# Designing a minibinder for a DUF3828 protein

The target is a DUF3828 domain-containing protein from Flavobacteriales.

Target sequence: MKTIKILLALNFIFFFSSAAPKEKKSETNYNTKEITFDKSELAKKWLIKSIENFFKQNEEFPEMSTITTKVYNDYKIDAMNIDMGTDGSLTMQQFNKKWKKKYDVKYAGYDGFLISAQDSGKVIVAKCELLSSKNNVYVFHVIIKDLTYKGTYTRDIKVIESGKSFLIDDVKELN

Starting binder: MKLKEVKKKIREFAKENGVEDIEFPGEKLLEYLANADLKEIVMKLRRDEKGKKYVLVWLQLPSGQAFKLIVYPKEEE

Modelled complex:
């Protein structure tokens, strides 16, 4: 019977492992097609999660500005504030003139963000179909359903990349 | 502003304008907004396509985001 204890002459597998320089240089070329494909799927997953989370009624009411571009946020705020008679509110005519070159204003919607209802319950994305993908811009045909109040909302939603995430840049209310 | 303060303001405006016995839509939205720092509340008397009076309530957050409630008297049933 032999008891051989060989202790602790290992000195490099851990340094190499922990300080591994990346051999990731091929990733830029190899992953370009997969990253482009994955980004459309990433945008889709992000959009579905963002919509469903937006209507979860927990401790905080989420603000539209957290998931939208500033330009769309300004556009939708103007749409929701039409004819209110407050400082900074626009008439319908002023709204259309201001925004018609940037958005298809007939699809703006005036009664809420994503859903044009006074109440929401359990909100799901029943369909999210990629319509186009170009230059970090993704357009989805989306069906949003409120299972509690029996609403169905058909939207074409433009999503853009923003840093390592995404933002909504347009919501066309088709119904 | 607290939920009951929001409801009270709406009831008072509605009563002043002859829209009595209102039923609140958007109860969950009002609850969330009552916990928010509302910038402004605007109430206007309106008539629908059938001439029936209702109160349009516009609720604005400091961000400018707004929510609209359409408040009618209770149905007589």
């Amino acid at each position: 019977m032999k008891t051989i204890k060989i202790l602790l002459a290992l000195n490099f597998i851990f340094f190499f492992s922990s300080a591994a320089p990346k051999e990731k240089k091929s990733e830029t070329n190899y992953n370009t097609k997969e990253i482009t494909f994955d980004k459309s799927e990433l945008a889709k997953k992000w959009l579905i999660k963002s919509i469903e989370n937006f209507f979860k009624q927990n401790e905080e009411f989420p603000e539209m500005s957290t998931i939208t571009t500033k330009v769309y946020n300004d556009y939708k705020i103007d749409a929701m504030n039409i004819d209110m008679g407050t400082d900074g509110s626009l008439t319908m005519q002023q709204f259309n003139k201001k925004w018609k070159k940037k958005y298809d204003v007939k699809y703006a919607g005036y009664d809420g963000f994503l859903i044009s209802a006074q109440d929401s319950g359990k909100v799901i994305v029943a369909k999210c179909e990629l319509l186009s993908s170009k230059n970090n811009v993704y357009v989805f045909h989306v069906i949003i359903k409120d299972l509690t109040y029996k609403g169905t909302y058909t939207r074409d939603i433009k999503v853009i990349e923003s840093g390592k995430s995404f933002l909504i840049d347009d919501v066309k209310e088709l119904n | 502003m607290k939920l009951k303060e929001v409801k009270k303001k709406i009831r008072e405006f509605a009563k002043e304008n002859g829209v009595e016995d209102i039923e609140f839509p958007g109860e969950k939205l009002l609850e969330y907004l009552a916990n928010a720092d509302l910038k402004e509340i605007v109430m206007k008397l309106r008539r629908d396509e059938k001439g029936k009076k209702y109160v349009l309530v516009w609720l604005q957050l400091p961000s400018g985001q707004a929510f609209k409630l359409i408040v009618y008297p209770k149905e007589e049933e």

All structures here are computed, and every statement about binding describes the quality of a predicted interface, untested by experiment.

## Helix 2, the strands and their loops

What does Y32F do? The binder's Tyr32, on helix 2, lies against target Gln57, Asn58 and Phe61 and hydrogen-bonds to the backbone of the first two.

Prediction: Binding is expected to stay about the same. Phe32 keeps only the Phe61 contact, while binder Gln60 gains a hydrogen bond to target Asn81. The hydroxyl seems dispensable, but the starting binder remains the working design.

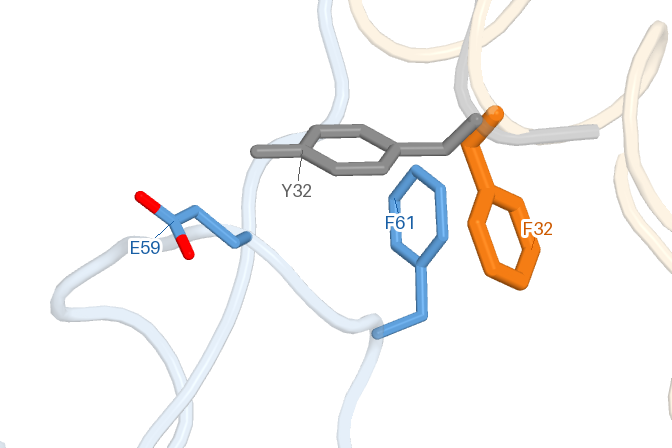
Y32F with the old binder overlaid on the new pose: old side chain gray, new one orange, and target Glu59 and Phe61 blue. In every panel, a dashed line is a polar contact in that particular model; the text goes by what most predictions agree on, which may be fewer bonds.

How does S63L fare, in a binder loop where Ser63 only grazes target Glu63 and Ile77?

Prediction: This variant is predicted to bind far worse. It has no reliable pose, though a bulky, oily group may be a poor neighbor for the charged glutamate.

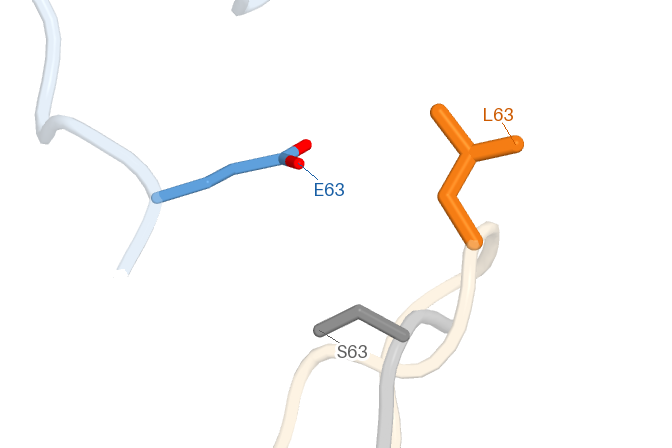
S63L beside target Glu63.

What follows from E40G, which removes a strand 1 side chain that rests on target Thr86?

Prediction: Modelled binding hardly changes. Gly40 makes no lasting contact, and binder Trp58 leaves target Asn81 and Thr86 for Asp83. Binder Val42 and Gln60 settle against target Met84, which may compensate.

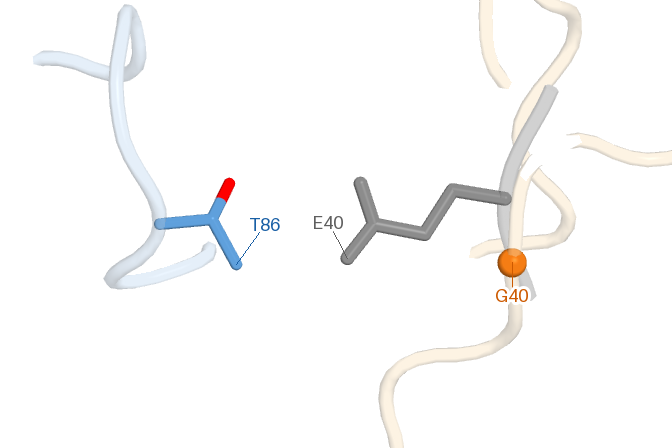
E40G near target Thr86.

And E40L, which puts leucine in place of that same Thr86-contacting glutamate?

Prediction: It is predicted to impair binding severely. The binder cannot be placed with confidence. Since glycine is tolerated, the trouble probably comes from adding leucine more than from losing glutamate.

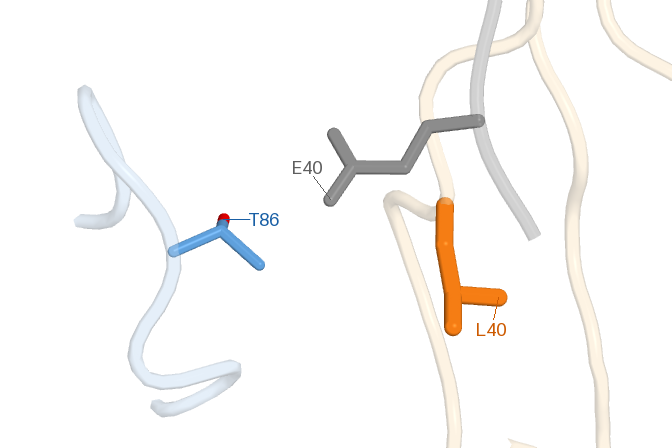
E40L with target Thr86.

## Around target Gln118 and Asp119

Does L69F matter, on strand 3 where the binder's Leu69 just brushes target Gln118?

Prediction: The variant is predicted to bind about as well as the working design. The ring does rest on Gln118, but binder Pro25 loses that residue and binder Lys28 loses target Gln57, so the changes may cancel.

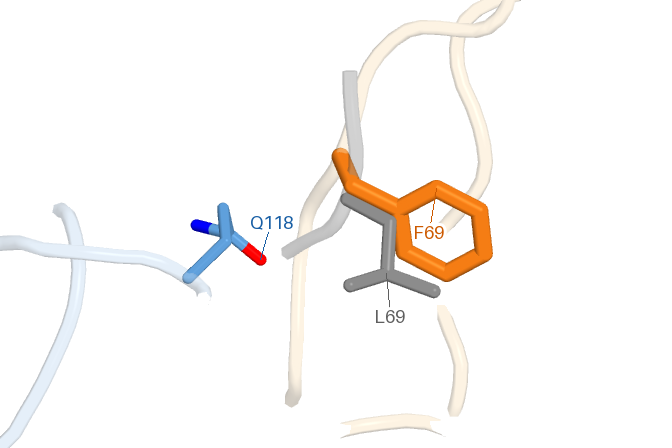
L69F next to target Gln118.

What about G26Q? The binder's Gly26 sits in a loop and hydrogen-bonds through its backbone to target Asp119.

Prediction: Little difference in binding is expected. Gln26 keeps that bond and adds packing and a hydrogen bond with target Gln118. The binder shifts, however, gaining hydrogen bonds to target Lys56 and Glu63 while losing others to Met80, Asn81 and Asp119, apparently an even trade.

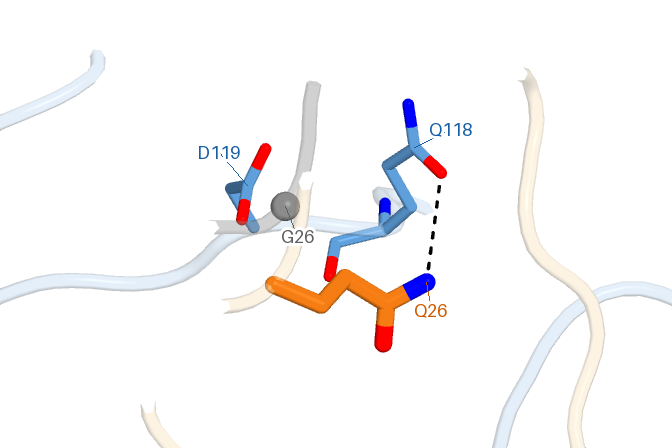
G26Q with target Gln118 and Asp119.

## The strands facing target Met80 to Thr86

What happens with E40K, which reverses the charge of the binder glutamate lying on target Thr86?

Prediction: This replacement is predicted to impair binding. No dependable pose emerges, so contacts cannot explain it. Loss of the negative charge alone is an unlikely cause, because glycine removes it too.

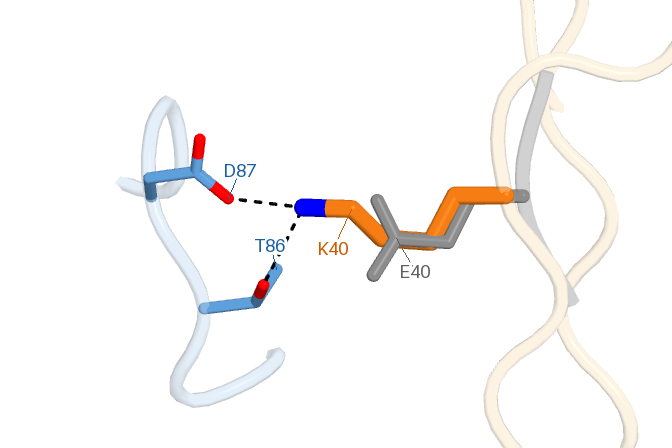
E40K near target Thr86 and Asp87.

How does A66H turn out? On strand 3, the binder's Ala66 makes only faint contact with target Met80 and Asn81.

Prediction: The variant is predicted to bind much worse. Its placement is uncertain, but histidine's ring may be too large or too polar for this spot against the target helix.

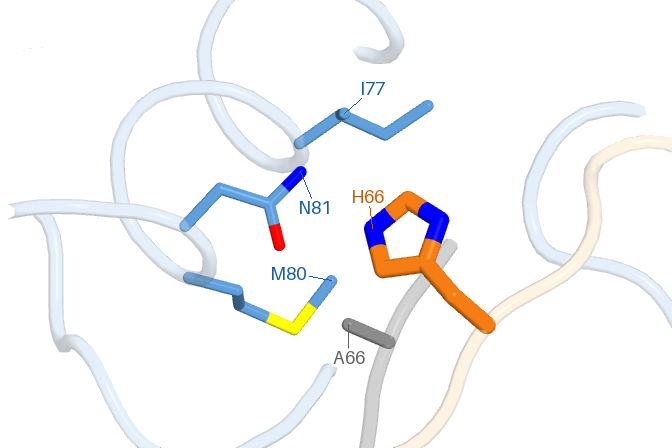
A66H among target Ile77, Met80 and Asn81.

## Near target Phe61 and Tyr110

What does V bring in Y32V, where a small, branched valine replaces the binder ring touching target Gln57, Asn58 and Phe61?

Prediction: Computed binding stays roughly level. Val32 touches only Phe61. In a shifted pose, binder Val42 and Gln60 reach target Met84, and Gln60 takes over from binder Trp58 in bonding to target Asn81. Position 32 apparently needs no aromatic ring.

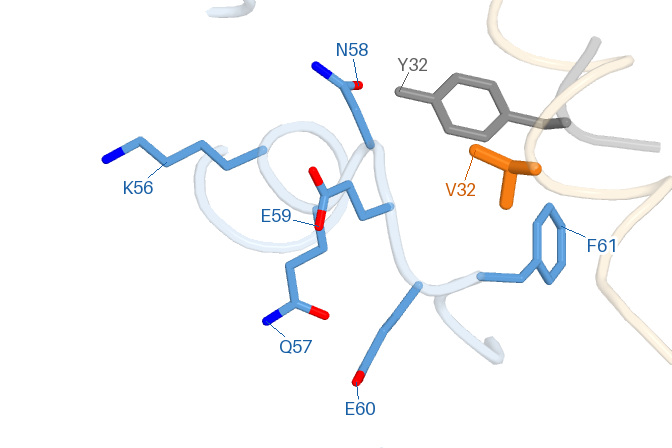
Y32V along target Lys56 through Phe61.

What is the effect of K68Q? The binder's Lys68, on strand 3, hydrogen-bonds to the backbone of target Tyr110.

Prediction: The variant is predicted to bind worse. There is no trustworthy pose to inspect. Glutamine can donate hydrogen bonds, but it is shorter and neutral, suggesting that lysine's reach or charge matters.

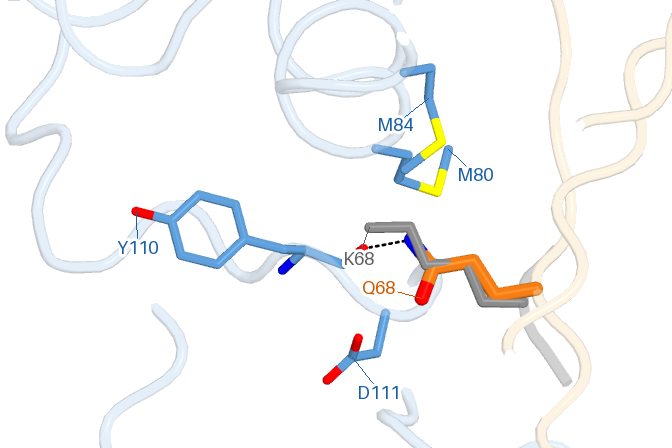
K68Q with target Met80, Met84, Tyr110 and Asp111.

And S63R, which puts a positive charge where the binder's loop serine skims target Glu63 and Ile77?

Prediction: It is predicted to impair binding greatly. Despite the possibility of a salt bridge, no convincing complex forms. With leucine faring similarly, size is a plausible problem in this loop.

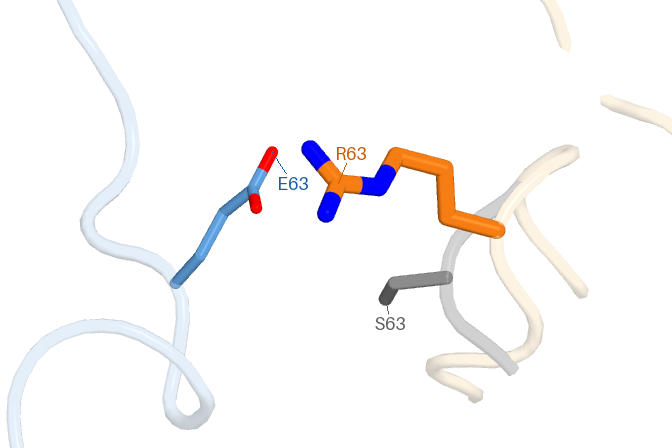
S63R beside target Glu63.

How does Y32L compare? Leucine replaces the binder tyrosine that leans on target Phe61 and bonds to the backbone of Gln57 and Asn58.

Prediction: This variant is predicted to bind better and becomes the working design. Leu32 nestles against target Asn58, Glu59 and Phe61. Binder Leu33 joins it on Phe61, binder Val42 meets target Met84, and the backbone of binder Leu29 bonds to target Asp119, although contacts with target Gln57 and Asn81 are lost. Leucine may suit this loop by reaching farther than valine without the rigid shape of a ring.

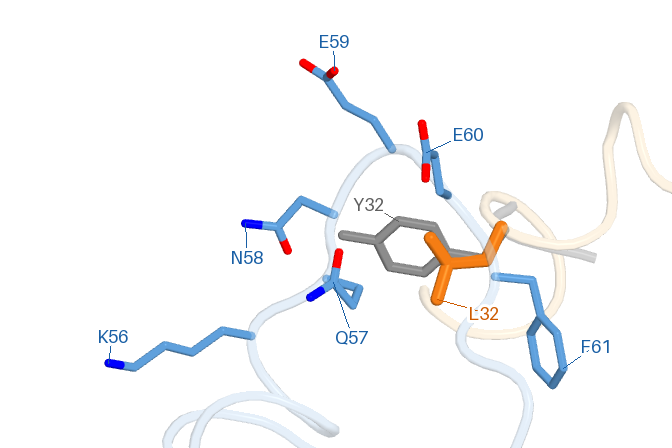
Y32L along target Lys56 through Phe61.

What does K68S do? In the working design, binder Lys68 bonds to the backbone of target Tyr110 and also forms a salt bridge with Asp111.

Prediction: The replacement is predicted to impair binding. Ser68 loses both interactions and merely grazes target Gln118. New contacts with target Asn81 elsewhere seem not to make up for the long, charged side chain.

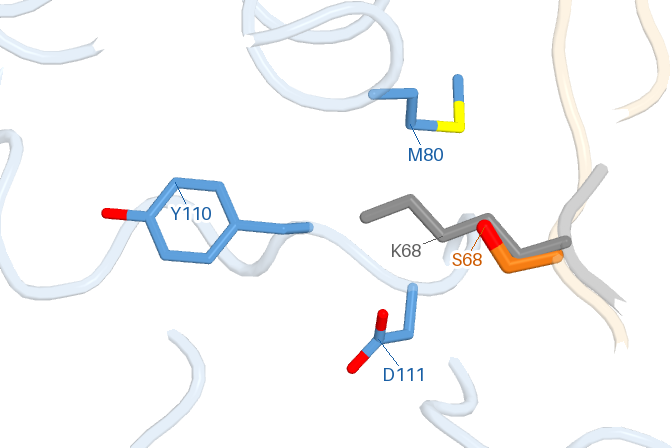
K68S with target Met80, Tyr110 and Asp111.

## Binder strands 2 and 3

What comes of L61F, on strand 2 where the binder's Leu61 sits against the target's Phe61?

Prediction: The variant is predicted to bind worse. The new ring still meets target Phe61, but binder Leu33 no longer does. Hydrogen bonds to target Glu63 and Asp119 disappear, although one to Asn81 returns. The ring may crowd its neighbors.

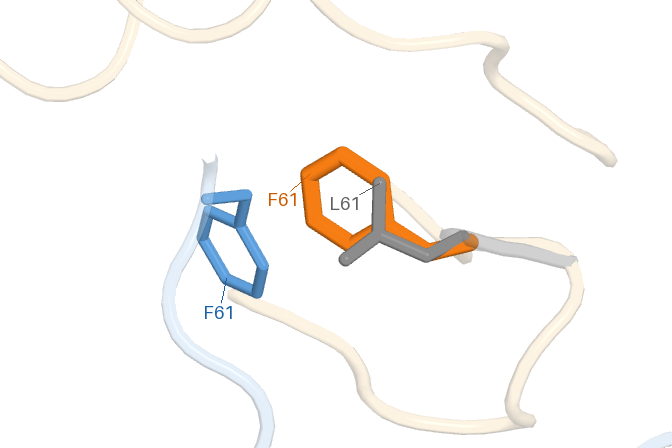
L61F at target Phe61, with the old binder overlaid on the new pose.

How does W58A fare? The binder's Trp58, also on strand 2, covers target Met84 and hydrogen-bonds to the backbone of Met80.

Prediction: It is predicted to impair binding. Ala58 still touches Met84 but cannot supply the bond. The binder gains contacts at target Thr86 and Asp87 while losing backbone bonds to Asp119 and its Val42 contact with Met84. Tryptophan's bulk and ring NH probably help seat the strands.

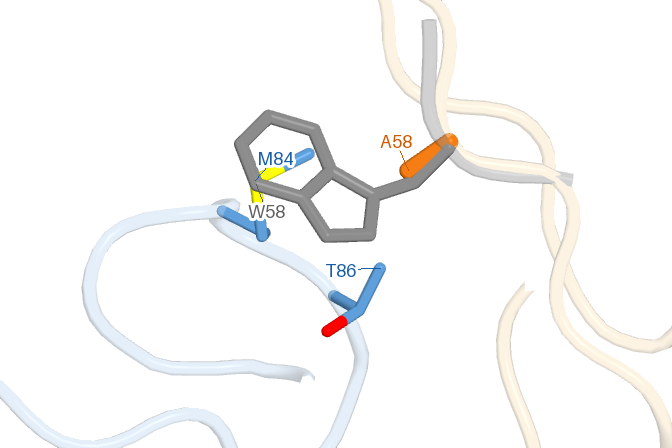
W58A near target Met84 and Thr86, with the old binder overlaid on the new pose.

What about K68M, which gives the binder a long, neutral side chain in place of the lysine bonded to target Tyr110 and Asp111?

Prediction: This variant is predicted to bind far worse. It yields no reliable pose. Taken with glutamine and serine, it suggests that length alone is insufficient and that the charged tip matters.

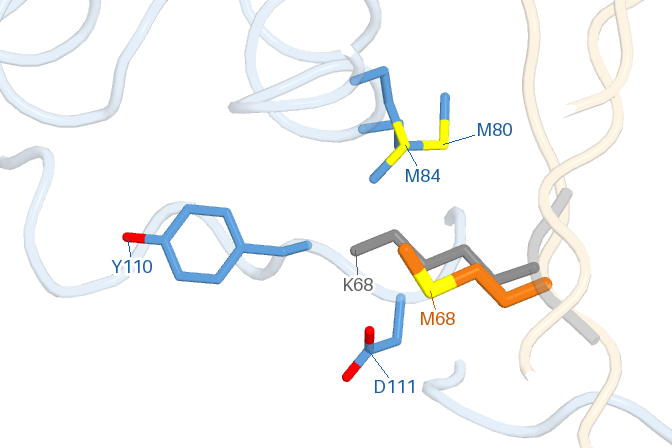
K68M with target Met80, Met84, Tyr110 and Asp111.

Does L61M change anything, swapping the binder leucine on target Phe61 for flexible methionine?

Prediction: Binding is predicted to be much the same, and the working design keeps leucine. Met61 gives up Phe61 and only brushes target Glu63. Elsewhere a hydrogen bond to target Asn81 appears and one to Asp119 goes. A flexible chain may be easier to accommodate here than a ring.

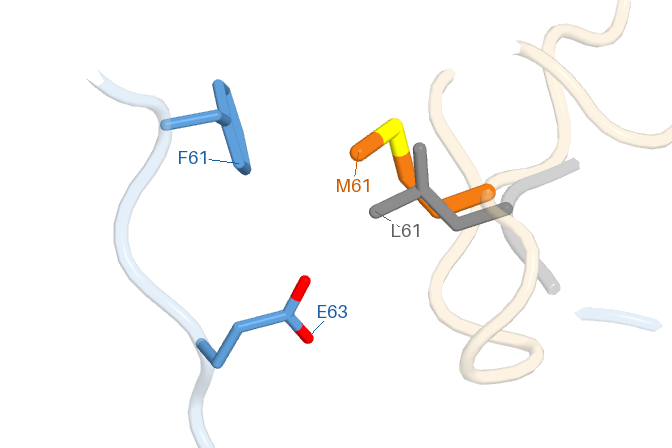
L61M near target Phe61 and Glu63.

What happens with A66V, which enlarges the strand 3 alanine that scarcely reaches target Met80 and Asn81?

Prediction: The variant is predicted to bind far better and becomes the working design. Val66 presses against Met80, and binder Leu29, Leu32 and Leu61 gain contacts with target Pro62, Glu60 and Glu63, respectively. Backbone bonds from binder residues 27 to 29 to target Asp119 are lost. Compact, nonpolar valine plausibly fills a space that alanine leaves open and histidine fits poorly.

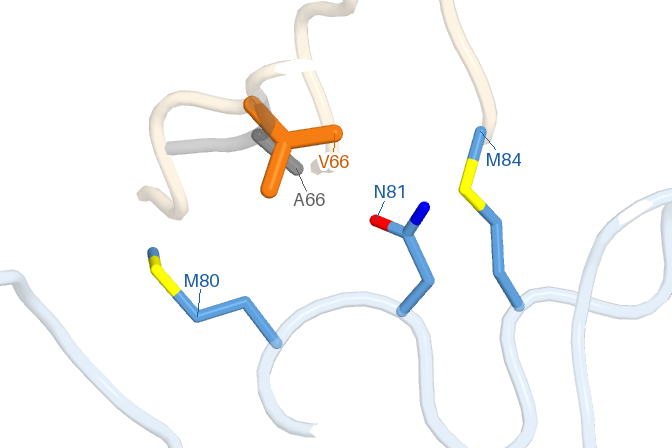
A66V among target Met80, Asn81 and Met84.

## What the target wants from a binder

The best design carries Y32L and A66V. It is predicted to bind far better than the starting binder, with a confidently modelled interface.

Final binder: MKLKEVKKKIREFAKENGVEDIEFPGEKLLELLANADLKEIVMKLRRDEKGKKYVLVWLQLPSGQVFKLIVYPKEEE

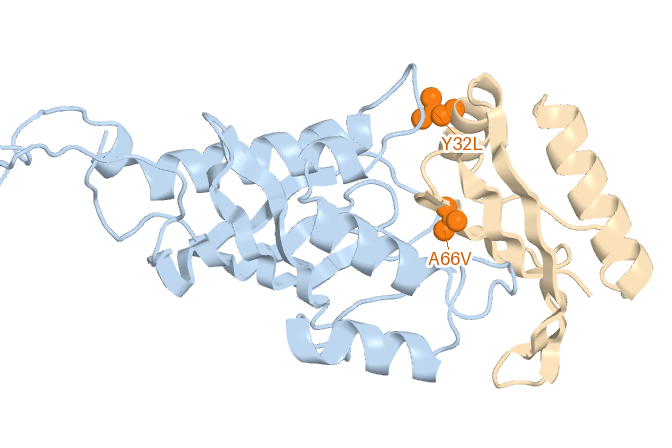
The whole final complex, with the target pale blue, the binder pale orange and the side chains from Y32L and A66V as orange spheres.

The predictions favor well-sized nonpolar side chains on two target patches. Around target Phe61, the binder uses Leu29, Leu32, Leu33, Leu61 and Phe67, with leucine the best of the residues tried at 32. Against target Met80 and Met84, the predictions favor valine at binder position 66 and tryptophan at 58, accompanied by Val42 and Gln60.

Polar contacts complete the modelled interface. Binder position 68 favors lysine, which reaches target Tyr110 and Asp111, and position 63 favors a small serine, which bonds to target Glu63. The backbones of binder Gly26 and Ile70 hold target Asp119 and Gln118, where extra side-chain contacts bring no predicted gain.

On the binder, the predictions argue against bulky residues at 63, rings at 61 or 66, leucine or lysine at 40, trimming Trp58 to alanine, and removing the charge of Lys68.